# Designing a nanobody against a response regulator receiver

Target, a response regulator receiver from Gammaproteobacteria: MPINAIIVDDEAHARQALQHLLGTYKEINIIAQCENGKTAVKAVHELEPQVMFLDIHMPKLDGFEVLELLGDAAPITVFITAHDDYAIQAFENNALDYLLKPVSEERLARTVERICQRIKEANLTAQPNPEGEQSQRTTDVVQNYIQRQAPIGRVLVRDKGDVHVISTTNIIAIEAADDYVVIHVPGGTHIKQERLSRLEELLDPQQFCRIHRSTIINLDYLQGIETEGKDTRFANLKTPEGEQKQFAISRGGYGKLIEVL

Starting nanobody (both chains are numbered sequentially): EVQLVESGGGLVQAGESLRLSCAASGSIFNIIATGWYRQPPGKQREGVAAIAEDGSTWYAESVKGRFAISKANAKNTVYLQMNSLRPEDTAVYYCKVSTRSGDYWGQGTQVTVSS

Here is the predicted structure of the unmutated complex.
Amino acid sequence: MPINAIIVDDEAHARQALQHLLGTYKEINIIAQCENGKTAVKAVHELEPQVMFLDIHMPKLDGFEVLELLGDAAPITVFITAHDDYAIQAFENNALDYLLKPVSEERLARTVERICQRIKEANLTAQPNPEGEQSQRTTDVVQNYIQRQAPIGRVLVRDKGDVHVISTTNIIAIEAADDYVVIHVPGGTHIKQERLSRLEELLDPQQFCRIHRSTIINLDYLQGIETEGKDTRFANLKTPEGEQKQFAISRGGYGKLIEVL
Amino acid sequence: EVQLVESGGGLVQAGESLRLSCAASGSIFNIIATGWYRQPPGKQREGVAAIAEDGSTWYAESVKGRFAISKANAKNTVYLQMNSLRPEDTAVYYCKVSTRSGDYWGQGTQVTVSS
């Protein structure tokens, strides 16, 4: 049976060049081409491809962000890139393969062989899509990318069938509710299964400050600090719509807040 | 002290529905989110669904499309509608209210789904 695959790249000539090369393999059936990460996420959900050839550098939503967004739904992934500075990271963190542009026929042949072997091995283990393994692999790839980069500029919230890409500049505050965070944005909230401490590590510490065990605020929305009584302090934030929000500041949080202000 | 009381659990056959309720004995202030958790026999407790104060929701992938969380603010009550129940949904179900000053847990209600 042919293996259903998609090609994701923002450059049309790159997509067509790869399709031409893959067209010589009877094992591979290209069922879609996607010009951006958002279209790719939609195509994966709708078409359920077994393999994704994914460009890393795309505007708005890069290849690693596509993987985070897909989570457990991510197919077998082969990265395609003009730069080799991610090769070791991608290989060590569960990508099947990593191809440099321009893609050579010899290199692609080896990748197709590995794809076929991976599909064969998955069928022999007779395991349905193991949520834990797929989720773990996707998380590991995203985590390594972030550790090599500056603070994140986006937070991704998955809702099956819907994708919310939240720019950190639009995050007003983040509140913890055990295993979930409630992300405050203009006009509403989003719930993400994530730990507040993990987001604290990923966010820019010059822009975001954890002021309480359950609260991170964005300093760009901070209007003032209000003191009530001897030791009780509140951060007063104002949204772009003019809505006022108030959050308690812990004693330790006040010290951190003053240091960055 | 405010207590959370879960109700609506029981024994049902696969494919049937149950509606769980979580009622607070008094007012709870500064709520961040209310959630349902479950602990299957011999397994660790896991999140099932959550609802924020503005009505935004979250569902675990295993229950998405089958379960629906809702709240009735006038009654201080949060509901979990569980449709198309499966034997693997068998668990003790707990309600949790997360607030800015601390958390409240219910004592749990047993849900058993027989094949």

The structures and effects described here are computed predictions, and none has been verified by measurement.

## Mutant 1: A52L and D54A

Q: Is the A52L, D54A mutant predicted to bind more strongly than the starting nanobody?

A: No, it is predicted to be far weaker, with no reliable binding position. In the binder's CDR2, Ala52 rests against the target's Ile191, and Asp54 hydrogen-bonds to the backbone and side chain of the target's Thr189. Alanine's side chain cannot make those bonds, and leucine may crowd position 52, so either change could be responsible.

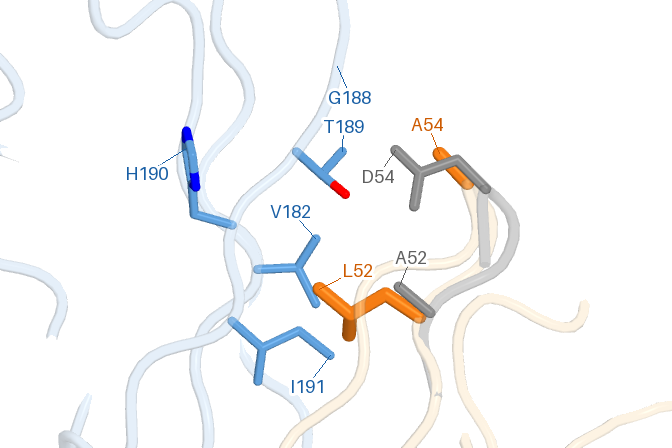
A52L and D54A overlaid on the earlier pose near Val182, Thr189 and Ile191, with old side chains gray, new ones orange and target residues blue. Here and below, any dashes link polar atoms that lie close in one sampled model; a bond that most other predictions lack is treated as absent in the text.

## Mutant 2: I51V and D54S

Q: True or false: I51V with D54S is expected to cost the binder some of its binding.

A: True; the predicted loss is large, and the model cannot place the mutant dependably. The binder's Ile51 only grazes the target's Ile191, which makes D54S the likelier cause. Serine can hydrogen-bond, but may be too short to replace aspartate at the target's Thr189.

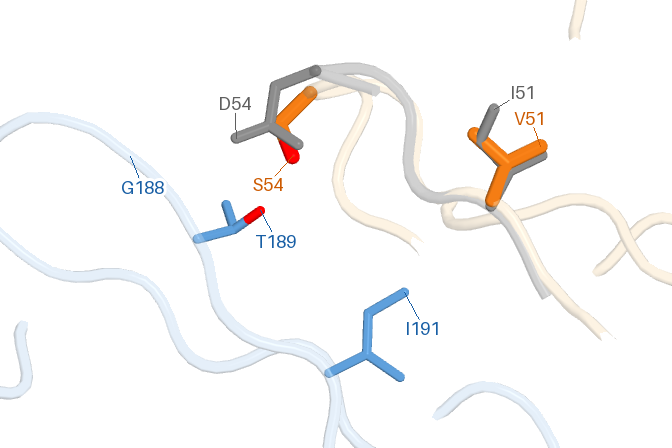
I51V and D54S overlaid on the earlier pose near the target's Gly188, Thr189 and Ile191.

## Mutant 3: A33S and S98F

Q: If A33S and S98F went into the binder, would the modelled complex be more or less stable?

A: Much less stable, with no convincing arrangement of the partners. Ala33 in CDR1 lightly touches the target's Ala177 and Val182, and Ser98 in CDR3 sits against that same alanine. A hydroxyl at 33 may suit this nonpolar patch poorly, or phenylalanine may fit badly at 98.

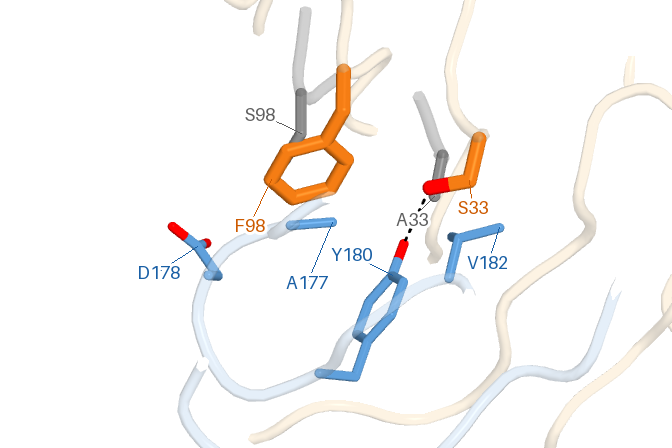
A33S and S98F with the target's Ala177, Asp178, Tyr180 and Val182.

## Mutant 4: I32K and K96N

Q: What do I32K and K96N do to predicted affinity for the target?

A: They lower it sharply, leaving the binding position uncertain. Ile32 in CDR1 lies against the target's Glu175 and Val182, while Lys96 in CDR3 forms a salt bridge with the target's Asp178. The mutant puts a charge in place of a hydrophobic contact and removes the charge that makes the bridge. Both plausibly hurt.

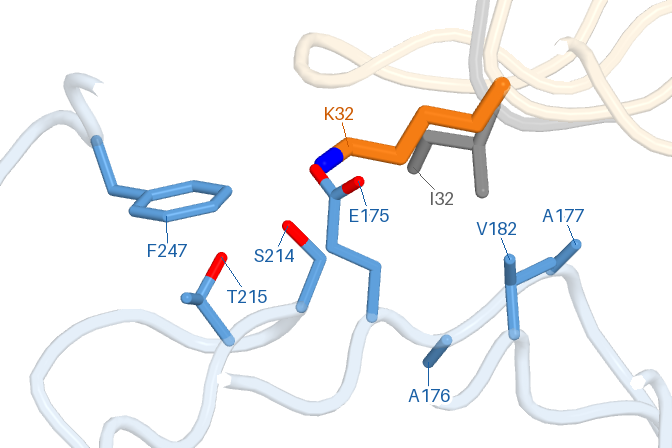
I32K overlaid on the earlier pose near the target's Glu175, Ala177 and Val182.

## Mutant 5: I32F and S98G

Q: Imagine a binder that differs from the running best only by I32F and S98G. How would its predicted affinity compare?

A: It would be far lower, and no trustworthy complex emerges. Phenylalanine is hydrophobic like Ile32, but its ring may not fit against the target's Glu175 and Val182. Glycine removes the side chain touching the target's Ala177 and could loosen CDR3.

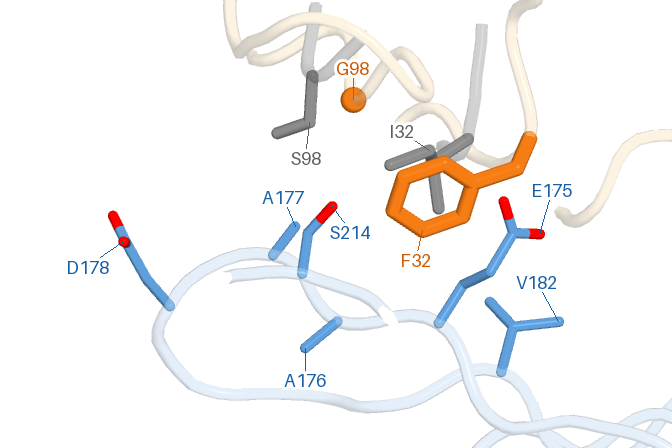
I32F and S98G with the target's Glu175, Ala177, Asp178 and Val182.

## Mutant 6: K96L and R100F

Q: Is the K96L, R100F mutant a stronger binder in the model?

A: No, it is modelled as much weaker and finds no settled position. The binder's CDR3 pairs Lys96 with the target's Asp178 and Arg100 with the target's Glu175. Hydrophobic replacements can form neither salt bridge, probably leaving those acidic groups poorly compensated.

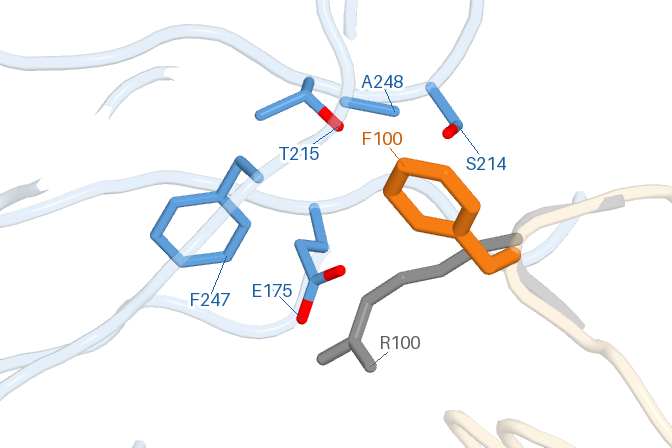
R100F overlaid on the earlier pose near the target's Glu175, Ser214 and Phe247.

## Mutant 7: I32L and R100K

Q: True or false: I32L with R100K is predicted to weaken binding.

A: True, by a wide margin, and the predicted placement is unreliable. Both changes are conservative, but leucine branches differently from isoleucine, and lysine lacks arginine's reach and broad charged tip. Both original residues touch the target's Glu175, so shape may matter here as well as charge.

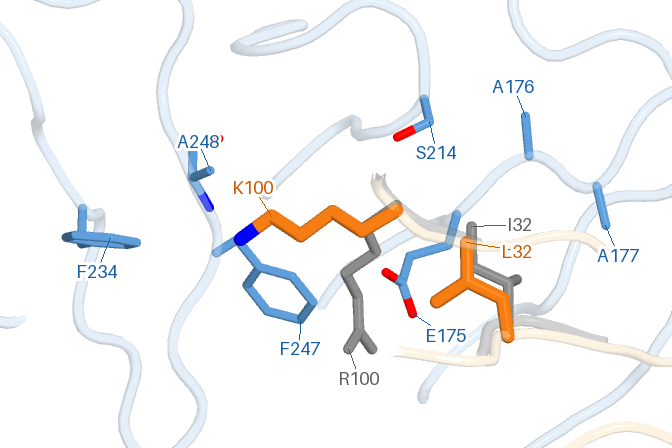
I32L and R100K overlaid on the earlier pose near the target's Glu175, Ala177 and Phe247.

## Mutant 8: W58N and S98H

Q: With W58N and S98H in the binder, would the computed complex be more or less stable?

A: More stable, and this mutant becomes the running best. Trp58 in CDR2 lies against the target's Tyr180, Ile191 and Gln193. Asn58 keeps the tyrosine and isoleucine contacts, trades Gln193 for Lys192, and hydrogen-bonds to the backbone of Ile191. The binder's His98 keeps serine's contact with the target's Ala177 and also reaches Asp178.

Either change could supply the gain. It comes even though the binder's Ala52 eases away from Ile191 and like charges draw close: binder Lys64 to target Arg158, and binder Asp103 to target Asp178.

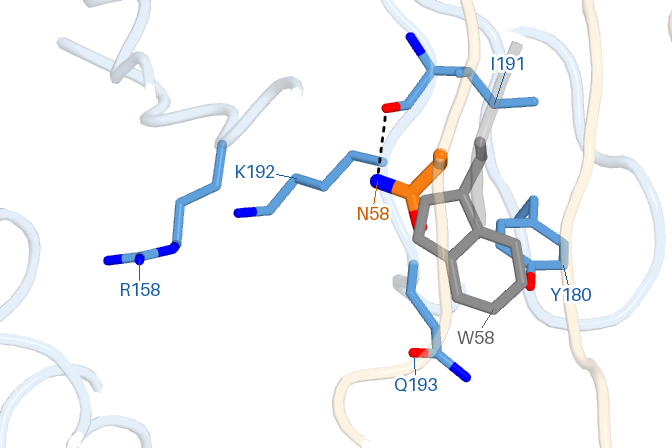
W58N with the target's Arg158, Tyr180, Ile191, Lys192 and Gln193.

## Mutant 9: I32E and D54S

Q: What is the expected effect of I32E and D54S on the affinity of the new running best?

A: A steep drop is expected, with no credible binding position. Glutamate at 32 would bring a negative charge toward the target's Glu175, inviting repulsion. Serine at 54 may again fall short of the hydrogen bonds to the target's Thr189.

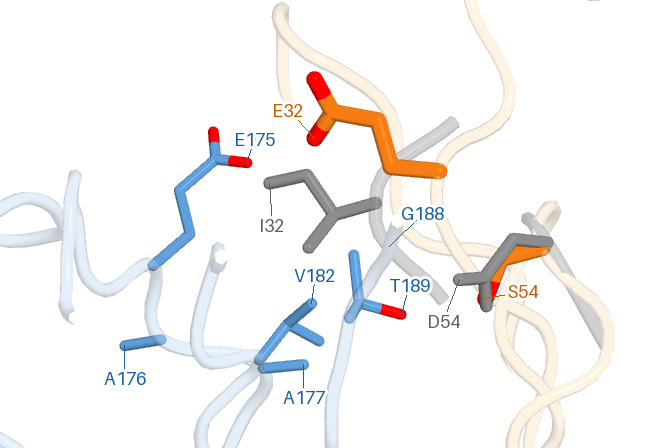
I32E and D54S overlaid on the earlier pose near the target's Glu175, Val182 and Thr189.

## Mutant 10: N58G and H98F

Q: Suppose the running best differed only by N58G and H98F. How would its modelled affinity compare?

A: It would be much lower. Gly58 only brushes the target's Ile191, giving up the backbone hydrogen bond and the contacts with Tyr180 and Lys192. The binder's Ala52 returns to Ile191, and Phe98 touches the target's Ala177 and Asp178 as histidine does. The contacts therefore point to position 58, although losing histidine's polarity beside an acid may also count.

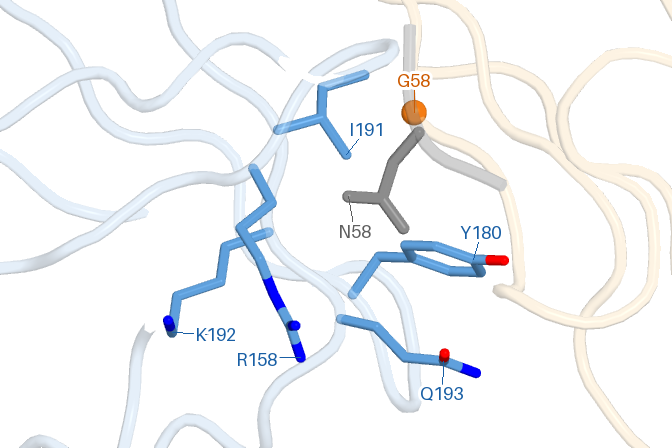
N58G with the target's Tyr180, Ile191, Lys192 and Gln193.

## Mutant 11: I32V and D54N

Q: Is the I32V, D54N mutant expected to be a stronger binder?

A: No, it is predicted to be weaker. Val32 still meets the target's Glu175 and Val182, and Asn54 preserves the hydrogen bonds to the target's Thr189. The losses appear nearby: the binder's Ser56 drops its bond to the Thr189 side chain, and Asn58 its bond to the Ile191 backbone, although Ala52 regains contact with Ile191. Even close substitutes may shift CDR2.

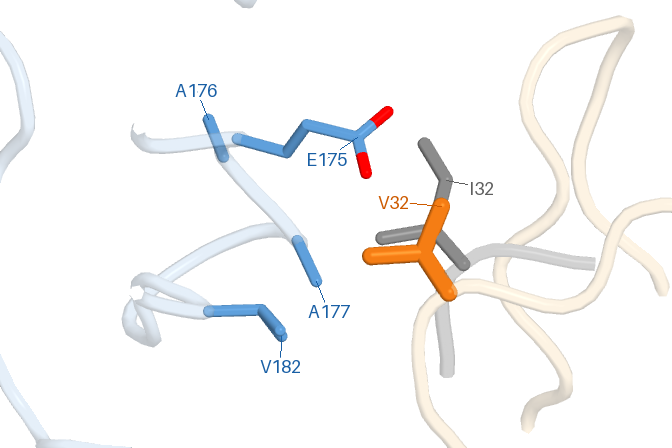
I32V with the target's Glu175, Ala176, Ala177 and Val182.

## Mutant 12: A50R and T57N

Q: True or false: A50R with T57N would cost the binder some predicted binding.

A: True, a great deal, and the model settles on no clear complex. In CDR2, Ala50 sits against the target's Tyr180, whereas Thr57 only skims the target's Asp159, Lys160 and Ile191. A long, charged arginine probably cannot fit where a methyl group meets the tyrosine, though T57N may contribute.

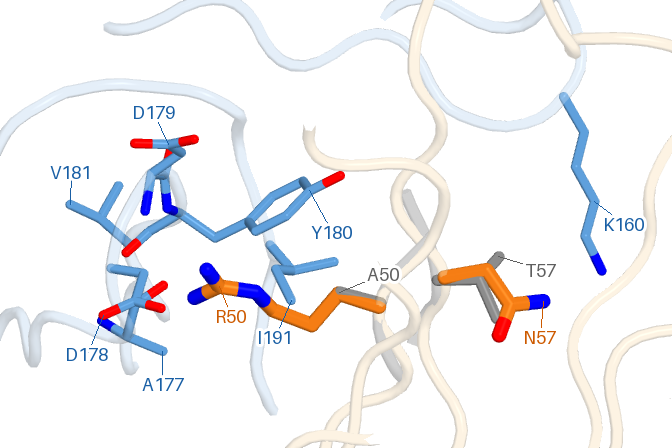
A50R and T57N overlaid on the earlier pose near the target's Lys160, Tyr180 and Ile191.

## Mutant 13: K96A and R100Q

Q: If the binder took K96A and R100Q, would the predicted complex be more or less stable?

A: Less stable. Both CDR3 salt bridges disappear, and Ala96 has no lasting target contact. Gln100 turns to the target's His212 and Ala248, hydrogen-bonding to Thr215 and the Ala248 backbone.

In the binder's framework, Arg45 picks up a salt bridge to the target's Asp178, and the Gly47 backbone bonds to Asp179. The binder's Ala52 also returns to Ile191, and its Asp103 is no longer near Asp178. These adjustments seem to repay only part of the loss.

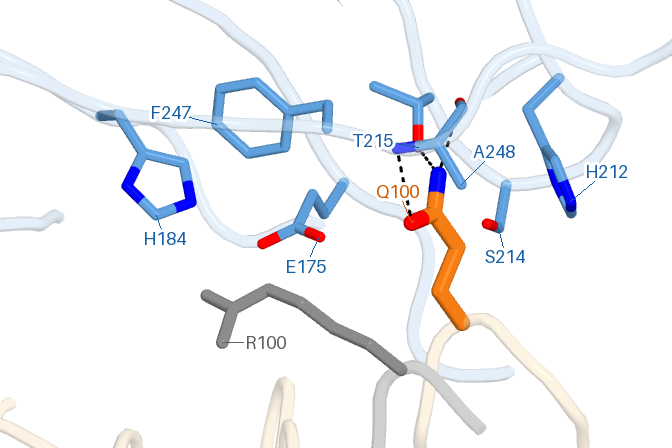
R100Q with the target's Glu175, His212, Thr215 and Ala248.

## Mutant 14: I32L and A50E

Q: What do I32L and A50E do to computed affinity?

A: They lower it greatly, and the binding position becomes doubtful. Glutamate, like arginine, may be too large and polar for Ala50's place against the target's Tyr180. Leucine at 32 is also suspect, having appeared in mutant 7, so the effects cannot be separated.

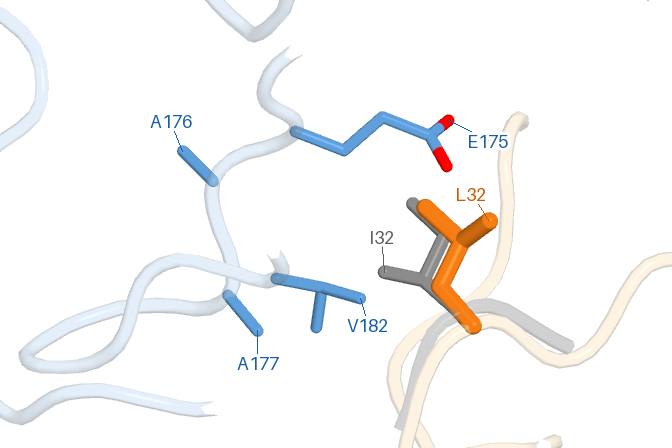
I32L overlaid on the earlier pose near the target's Glu175, Ala177 and Val182.

## Mutant 15: K96V and R100M

Q: Picture the running best with only K96V and R100M added. How would its expected affinity compare?

A: It would be far lower, with no dependable placement. Methionine retains much of arginine's length, but neither new side chain has a charge to offer the target's Glu175 or Asp178. As in mutant 6, hydrophobic groups appear to be poor substitutes for these salt bridges.

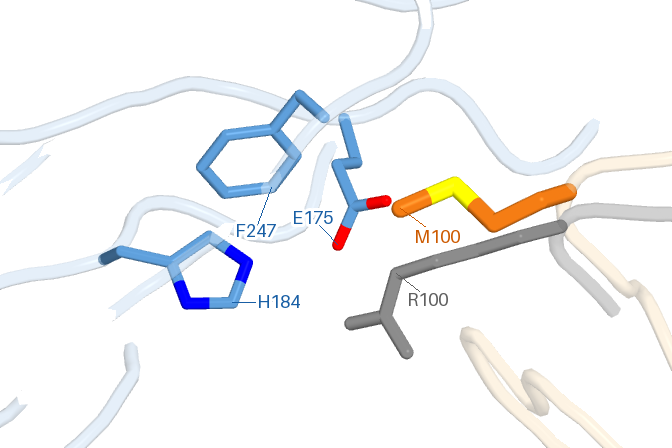
R100M overlaid on the earlier pose near the target's Glu175, His184 and Phe247.

## Mutant 16: I32T and A52I

Q: Is the I32T, A52I mutant predicted to be a stronger binder?

A: No, it is predicted to be much weaker, and its position is unresolved. Threonine branches like Ile32 but offers less hydrophobic surface to the target's Val182. The binder's Ala52 only lightly touches the target's Val182, Thr189 and Ile191, yet that need not mean there is room for isoleucine.

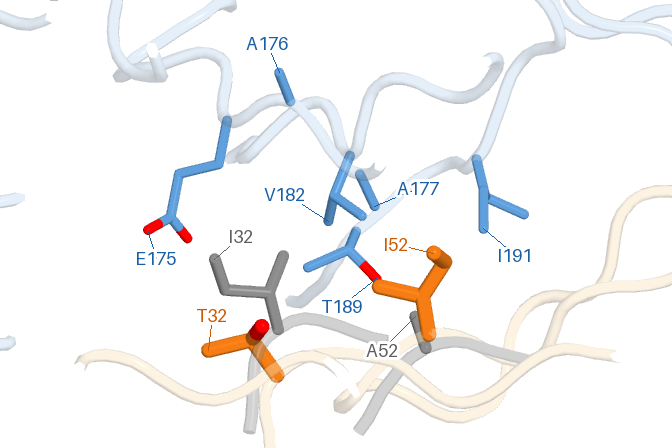
I32T and A52I overlaid on the earlier pose near the target's Glu175, Val182, Thr189 and Ile191.

## Mutant 17: A33L and S56A

Q: True or false: A33L with S56A is expected to cost the binder some of its binding.

A: False; it is predicted to gain a great deal, and becomes the running best. Where Ala33 only grazes the target, Leu33 nestles against the target's Ala177, Tyr180, Val182 and Ile191. In CDR2, Ala56 gives up serine's hydrogen bonds to Thr189 and leans on Ile191, as the binder's Ala52 does again. Lys96 sits less snugly against the target's Asp178 but keeps its salt bridge. Fuller burial of the hydrophobic patch is the likely explanation, though neither change is tested alone.

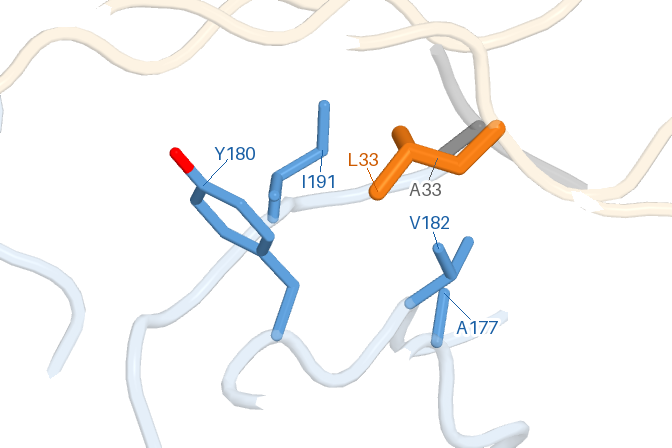
A33L with the target's Ala177, Tyr180, Val182 and Ile191.

## What the predictions favor

Mutant 17 is the best overall, carrying A33L, S56A, W58N and S98H. Its interface is modelled confidently, and it is predicted to bind far better than the starting nanobody.

Final sequence: EVQLVESGGGLVQAGESLRLSCAASGSIFNIILTGWYRQPPGKQREGVAAIAEDGATNYAESVKGRFAISKANAKNTVYLQMNSLRPEDTAVYYCKVHTRSGDYWGQGTQVTVSS

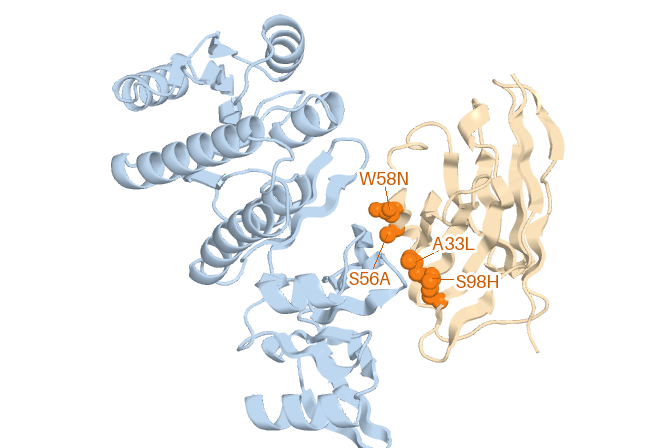
The whole final complex, with the target pale blue, the binder pale orange and the side chains that differ from the start as orange spheres.

Because every mutant pairs two changes, preferences at single positions are inferences. The predictions favor covering the target's Ala177, Tyr180, Val182 and Ile191 with closely fitted hydrophobic side chains: isoleucine at binder position 32, leucine at 33, and small alanines at 50, 52 and 56.

Around that patch, they favor hydrogen bonds from the binder's Asp54 to the target's Thr189, and from Asn58 to the backbone of Ile191. The target's acids suit positive and polar partners: the binder's Arg100 for Glu175, and its Lys96, His98 and framework Tyr37 for Asp178.

The changes to avoid, on these predictions, are replacing the binder's Ile32 or Asp54 even conservatively, enlarging Ala50 or Ala52, reducing 58 to glycine, placing phenylalanine at 98, and removing the positive charges at 96 and 100.